# Antibody substitutions against a Planomonospora YCII-related domain-containing protein

Target sequence, possibly one domain of the protein: MLAYPVSTPQGPPRIWAVILNELVLAGRPCADWWQLYRPRFETSGQVTVLGSGVPGDLIQLGPYDRETADFIRGHLIEHDVPQGAVKIRRWKAKP

Starting antibody Fv: VH: QVQLVQSGPEVKKPGTSMKISCKASGFTTNDVVVQWVRQARGQRLEWIGWILFNNGATNYAQKFQERVTITRDMSTSTAYMELSSLRSEDTAVYYCAAANLLDPERAYWGQGTLVTVSS VL: DIQMTQSPSSLSASVGDRVTITCRASQSNGRTANWYQQKPGRAPKLLIYADTDLASGVPSRFSGSGSGTDFTLTISSLQPEDFATYYCQQSSIYSSTFGQGTKLEIK

A model of the two together, with the target as the first chain:
Amino acid sequence: MLAYPVSTPQGPPRIWAVILNELVLAGRPCADWWQLYRPRFETSGQVTVLGSGVPGDLIQLGPYDRETADFIRGHLIEHDVPQGAVKIRRWKAKP
Amino acid sequence: QVQLVQSGPEVKKPGTSMKISCKASGFTTNDVVVQWVRQARGQRLEWIGWILFNNGATNYAQKFQERVTITRDMSTSTAYMELSSLRSEDTAVYYCAAANLLDPERAYWGQGTLVTVSS
Amino acid sequence: DIQMTQSPSSLSASVGDRVTITCRASQSNGRTANWYQQKPGRAPKLLIYADTDLASGVPSRFSGSGSGTDFTLTISSLQPEDFATYYCQQSSIYSSTFGQGTKLEIK
Repeated sequence: MLAYPVSTPQGPPRIWAVILNELVLAGRPCADWWQLYRPRFETSGQVTVLGSGVPGDLIQLGPYDRETADFIRGHLIEHDVPQGAVKIRRWKAKP
Repeated sequence: QVQLVQSGPEVKKPGTSMKISCKASGFTTNDVVVQWVRQARGQRLEWIGWILFNNGATNYAQKFQERVTITRDMSTSTAYMELSSLRSEDTAVYYCAAANLLDPERAYWGQGTLVTVSS
Repeated sequence: DIQMTQSPSSLSASVGDRVTITCRASQSNGRTANWYQQKPGRAPKLLIYADTDLASGVPSRFSGSGSGTDFTLTISSLQPEDFATYYCQQSSIYSSTFGQGTKLEIK
């Protein structure tokens, strides 16, 4: 099962992130889907835990080009992640 | 514009319960978490728990697990925190705080509710 | 449970000074820290989340850092309105712990 496309170094700039707060998954069927897929993102080095000022881990997936970010967000929504619970934003490096 | 308005101050006797409301207006989605924090006079902030507005899921600090219930009413955009078996050491200002789950840079706080527990 | 210990517990400084407040977690768990400002009689205000990120509307003179169990808040040029008590917090979906606070007084 393919989780997401991979951009090449010569492609469009990889400056985009898919942002998801894991709290929105609590008690929803999409939580099972996320548990299946999260290790794939982690293994490829694409997961950053951002934290928040309110409880809940904010997950940053990336960096991607825009087309890849759009695909990943669309894929998450297709698997019952609520549309308002996933956004595309500028990717932020963590020190 | 987001605004959190809490219910007014309460005076309670030991052994009773109290329930505070926190009306959250101005959020454009139900993808909101509300947390409750208290502060006794001269003491540190103490986290009580949170509720996820869209599905009602909660989590409580271990200290409060046996005595606290956090609920919400989506039709009035209001969260509630109920603390039972009150003791004098529960005297504190109780705050609600809320944020949209995808906008961690913006957190909103209620004005605080003083609850006094005395004989 | 993780305990958060702030240092110093109080601090006096002049307008224009650089101020650093530290917070130490009792054990490392890979989590970040948040920082709050609280003025007397007011609710806390989020300053920094995820160790380093400024909350909306927070002046750039505030900055944060974190490594392992050690977290810092820095004010690069102290202003009169920065008189307040500052709290660190480590937070997750399971638990949250605040430090005991640092009272900052302006000379």

The site centres on target residues L50 to L58, with V54 and P55 in a loop. Around them lie a hydrophobic patch at L23 and V24 and the basic residues R28, K87, R89, K92 and K94. Numbering is sequential along each chain. Every structure and outcome here comes from computation, not measurement.

## CDR-H3 and the surrounding contacts

Step 1 makes heavy-chain E105D in the starting design, where E105 has no stable target contact. The calculation favors it, and it becomes the current lead. D105 makes no stable contact either, but neighbouring P104 gains a backbone hydrogen bond with target G53. The shorter side chain may help indirectly, by letting the loop settle differently.

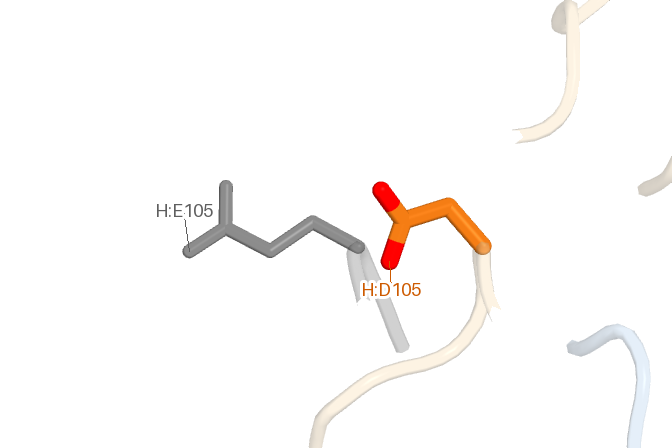
Heavy-chain E105D, with the old side chain gray and the new one orange; target residues, blue in other close-ups, are too distant to be drawn. Here and below, any dashes link polar atoms that lie close in one sampled model; the text goes by what most predictions agree on, which may be fewer bonds.

Step 2 combines heavy-chain L52R and P104V with light-chain Y49I. On the target, L52 touches L23 and V24, P104 meets S52, G53 and L58, and Y49 rests against S52. The variant is far less likely to bind, by the model, and is dropped. No reliable bound arrangement emerges, so contacts cannot identify the cause, though a charge beside the hydrophobic patch is one suspect.

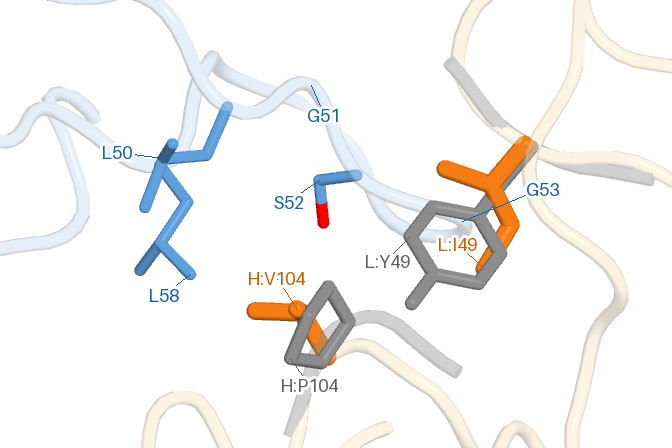
Heavy-chain P104V and light-chain Y49I, laid onto the earlier pose beside target L50, G51, S52, G53 and L58.

Step 3 tries heavy-chain P104I alone, replacing the proline that meets target S52, G53 and L58. The modelled interaction gets stronger, and I104 is carried forward. The antibody shifts, with I104 lying against target L58 and R89. Heavy-chain D31 and D105 gain salt bridges to target R28 and R89 respectively, while heavy-chain N54 and L101 lose hydrogen bonds. Replacing proline probably frees the backbone while supplying a larger hydrophobic side chain.

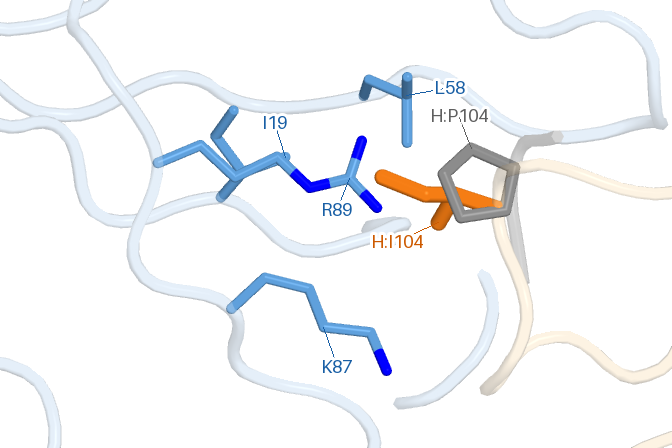
Heavy-chain P104I, with the old binder laid onto the new pose beside target I19, L58, K87 and R89.

Step 4 makes heavy-chain L52F, where the leucine touches target L23. The calculation disfavors it, so leucine stays. F52 still touches L23 and CDR-H3 adds contacts, but light-chain A50 loses a backbone hydrogen bond with target G51. The larger ring may disturb how the whole Fv sits.

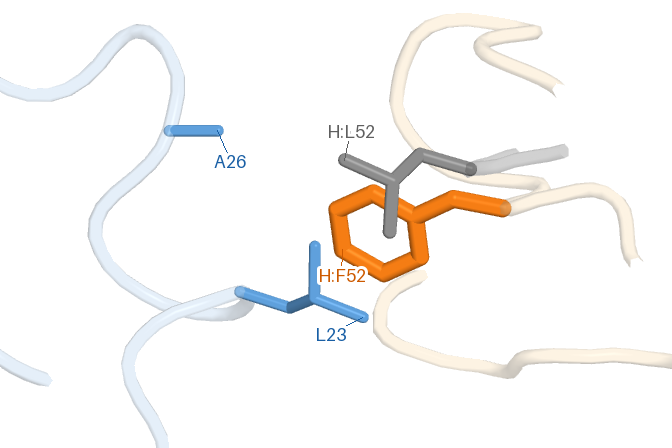
Heavy-chain L52F near target L23 and A26.

Step 5 pairs heavy-chain D31S with light-chain Y49F. D31 forms a salt bridge with target R28, while Y49 leans on target L58 and hydrogen-bonds to R89. The modelled interaction gets weaker, and neither substitution is kept. S31 has no stable contact, and F49 retains only L58. The bridge from heavy-chain D105 to target R89 also disappears. Lost polar contacts with the arginines are a likely cause, though the two substitutions cannot be separated.

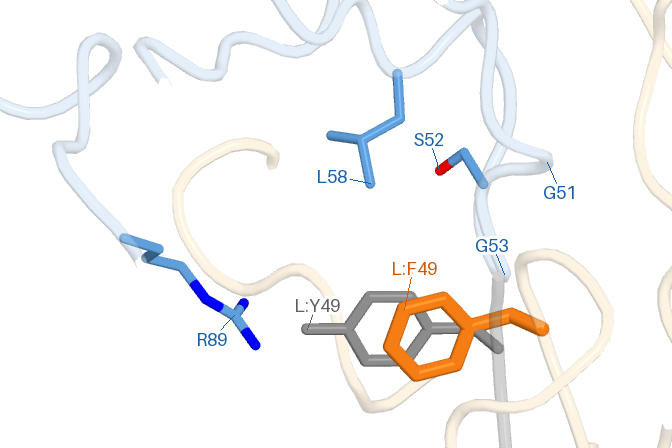
Light-chain Y49F with target G51, S52, G53, L58 and R89.

## Around target V54, P55 and A85

Step 6 introduces heavy-chain Q35W and L102E. Q35 touches target P55, while L102 meets target G84 and A85 and hydrogen-bonds through its backbone to K87. The pair is more likely to bind, by the model, and joins the current lead. W35 covers both V54 and P55, and E102 preserves the leucine's contacts, although heavy-chain D105 loses its salt bridge. A broad ring plausibly suits this nonpolar loop, but this step alone cannot assign credit.

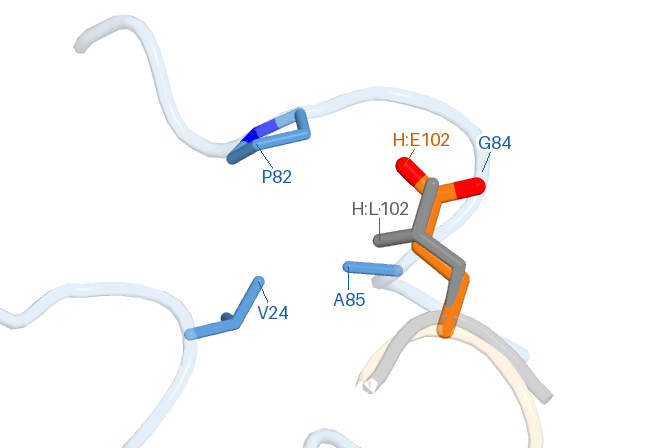
Heavy-chain L102E beside target V24, P82, G84 and A85.

Step 7 makes heavy-chain V33M and light-chain G30Q. V33 sits against target P55, and the G30 backbone hydrogen-bonds to target K94. The calculation strongly disfavors the pair, which is set aside. M33 reaches target L23 as well as P55, but heavy-chain L52 loses L23. Q30 only grazes target V49 and K94, without the hydrogen bond. Methionine may displace its neighbour, or the light-chain loop may depend on glycine's flexibility.

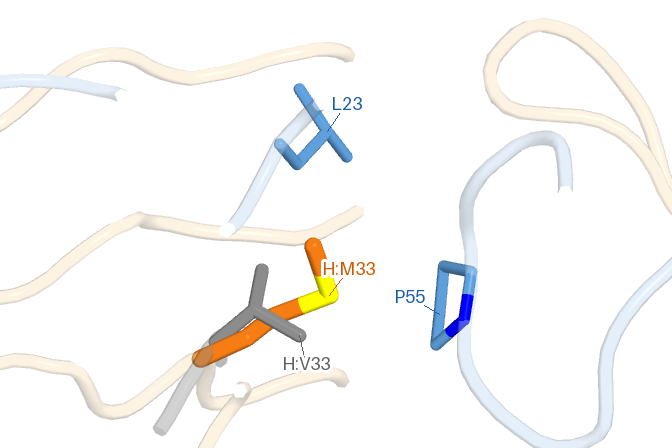
Heavy-chain V33M with target L23 and P55.

Step 8 tests heavy-chain D31N and E102I. D31 pairs with target R28, and E102 contacts target G84, A85 and K87. The variant is less likely to bind, by the model, and the current lead stands. I102 keeps the same partners, N31 offers R28 a hydrogen bond in place of the salt bridge, and light-chain A50 loses its bond to target K92. Removing negative charge probably suits this basic site poorly.

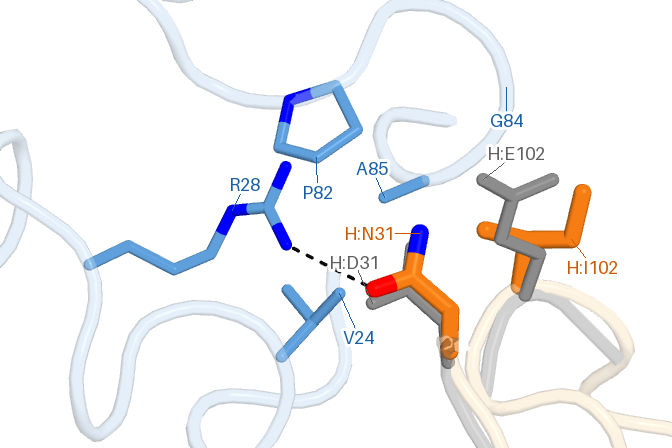
Heavy-chain E102I and D31N with target V24, R28, P82, G84 and A85.

Step 9 makes heavy-chain N54F and A99F. N54 brushes target A26, and A99 touches target V54. The modelled interaction gets much weaker, and both are discarded. F54 lies against target R28 and F99 still meets V54, but the antibody moves, and heavy-chain E102 loses its contacts with target A85 and K87. A ring at position 99 may need more room than the centre of the interface allows, though F54 could also contribute.

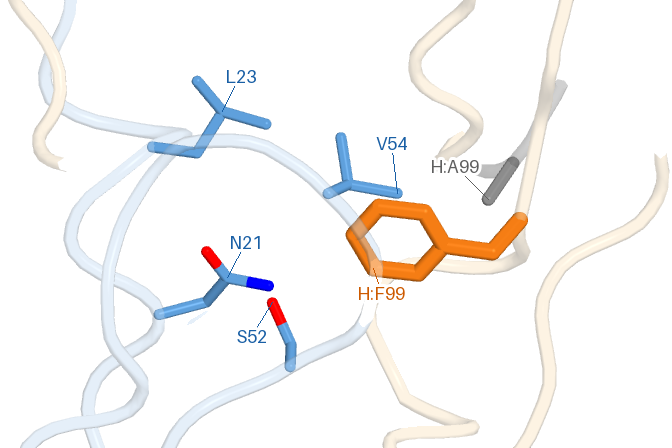
Heavy-chain A99F among target N21, L23, S52 and V54.

Step 10 makes heavy-chain W35I, replacing the ring against target V54 and P55. The variant is far less likely to bind, by the model, so tryptophan remains. I35 touches the same residues, so the list of partners does not explain the drop. Tryptophan presumably fills the space more completely, which would also fit a contribution from Q35W in step 6.

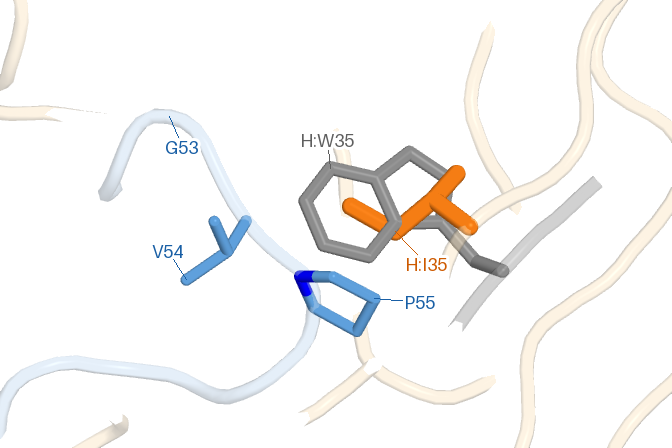
Heavy-chain W35I next to target G53, V54 and P55.

## CDR-H2 and the light-chain rim

Step 11 combines heavy-chain L52W and N55K with light-chain R31Y. On the target, L52 touches L23, N55 skims A26 and G27, and R31 forms a salt bridge with D57. The calculation strongly disfavors the set, and none is kept. W52 and K55 both meet target G27, while Y31 contacts target L50 and G51 and hydrogen-bonds to D57. The Fv shifts, and heavy-chain E102 loses its bond to target K87. Bulk at position 52, as in step 4, and the lost salt bridge are both plausible causes.

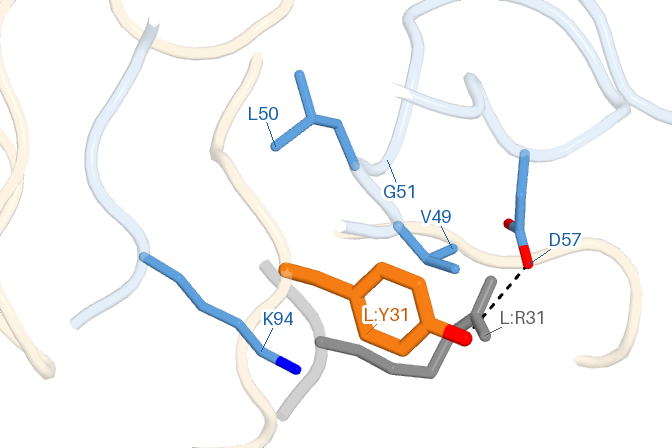
Light-chain R31Y with target V49, L50, G51, D57 and K94.

Step 12 makes light-chain D53G and S92L. D53 forms salt bridges with target R89 and K92, while S92 only just reaches target D57. The modelled interaction gets weaker, leaving the current lead in place. Neither new residue holds a target contact, and light-chain Y36 and A50 lose hydrogen bonds. Removing the aspartate seems the likelier cost, although it is not tested alone.

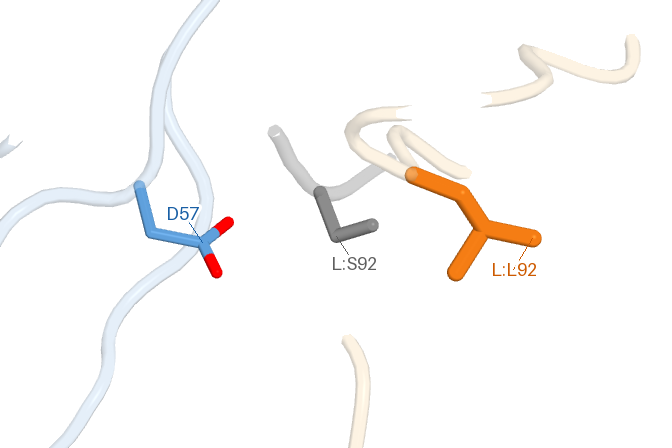
Light-chain S92L near target D57.

Step 13 introduces heavy-chain N55I and N100D. N55 lightly touches target A26 and G27, and N100 has no stable partner. The calculation favors the pair, and both are carried forward. I55 settles against A26 and G27. D100 makes no stable contact, but heavy-chain D105 regains its bridge to target R89. Closer nonpolar contact and extra negative charge near a basic surface could each contribute.

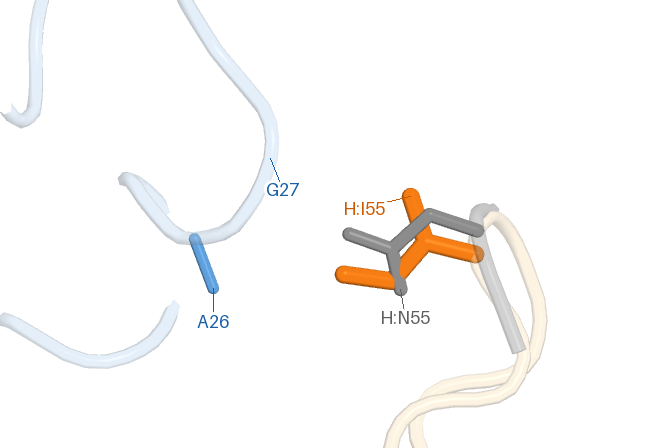
Heavy-chain N55I beside target A26 and G27.

Step 14 makes light-chain T52D and S95G. T52 hydrogen-bonds to target K92, and S95 has no lasting contact. The modelled interaction is essentially unchanged, so the current lead stays. D52 forms a salt bridge with K92, while G95 still lacks a partner. The bridge may add little over the hydrogen bond, or the glycine may offset a gain.

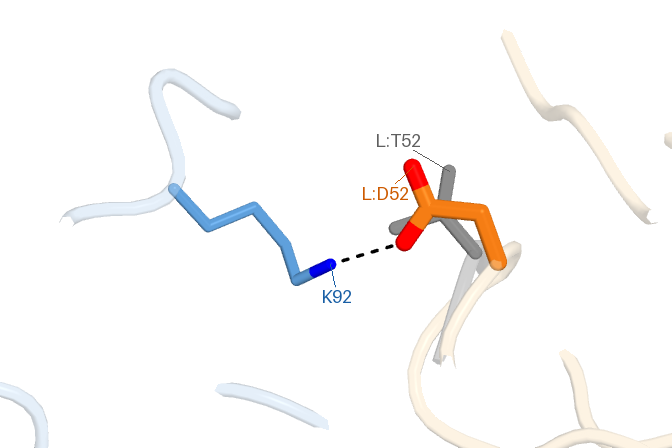
Light-chain T52D with target K92.

Step 15 combines heavy-chain A57K and E102Q with light-chain T52D. A57 has no stable contact, E102 meets target G84, A85 and K87, and T52 hydrogen-bonds to target K92. The variant is more likely to bind, by the model, and becomes the current lead. K57 finds no partner, Q102 keeps the glutamate's contacts, and D52 bridges to K92. Light-chain S91 also gains a hydrogen bond to the backbone of target S52. Since the same bridge accompanies no net gain in step 14, the contacts do not single out a cause.

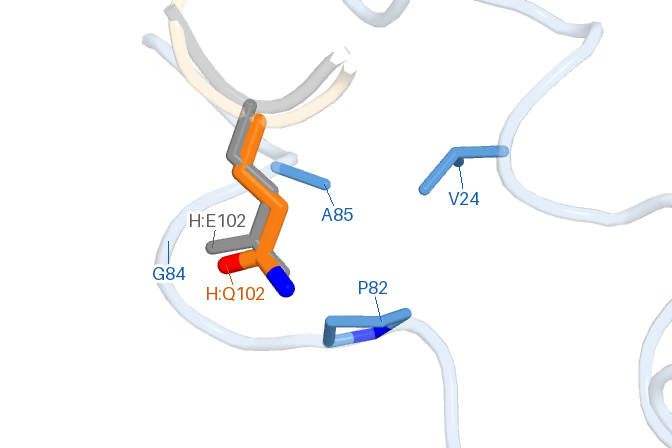
Heavy-chain E102Q with target V24, P82, G84 and A85.

## The whole interface

The best design is that of step 15, which the calculation strongly favors over the start, with a confidently predicted interface. It carries heavy-chain Q35W, N55I, A57K, N100D, L102Q, P104I and E105D, plus light-chain T52D.

Its sequence: VH: QVQLVQSGPEVKKPGTSMKISCKASGFTTNDVVVWWVRQARGQRLEWIGWILFNIGKTNYAQKFQERVTITRDMSTSTAYMELSSLRSEDTAVYYCAAADLQDIDRAYWGQGTLVTVSS VL: DIQMTQSPSSLSASVGDRVTITCRASQSNGRTANWYQQKPGRAPKLLIYADDDLASGVPSRFSGSGSGTDFTLTISSLQPEDFATYYCQQSSIYSSTFGQGTKLEIK

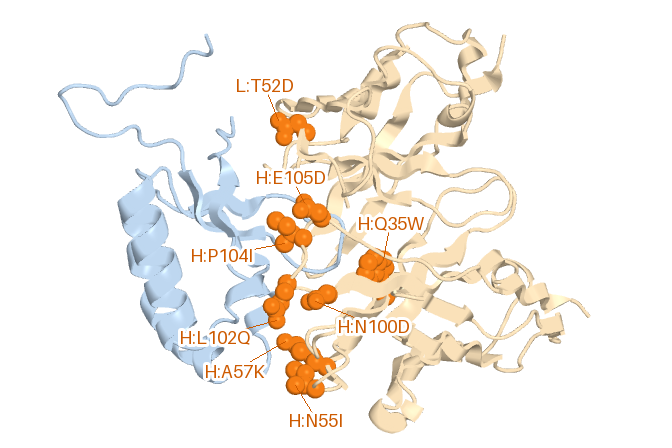
The final complex, with the target pale blue, the binder pale orange and side chains that differ from the start as orange spheres.

The predictions favor a closely fitted hydrophobic centre: heavy-chain W35 over target V54 and P55, heavy-chain I104 against target L58 and R89, and heavy-chain L52 on target L23. Single substitutions support each of these, as well as aspartate at heavy-chain 105.

Evidence from combined substitutions is less direct, but favors complementary charges around that centre: heavy-chain D31 for target R28, light-chain D53 for target K92, and light-chain R31 for target D57. It also supports keeping the light-chain Y49 hydroxyl for target R89. Heavy-chain position 102 holds target K87 through its backbone with several different side chains, so that bond does not dictate the choice.

The model argues against shrinking heavy-chain W35, placing aromatics at heavy-chain 52, or stripping those polar partners. More tentatively, it argues against enlarging heavy-chain V33 and A99 or light-chain G30. Larger side chains can add contacts here and still leave the predicted interaction weaker.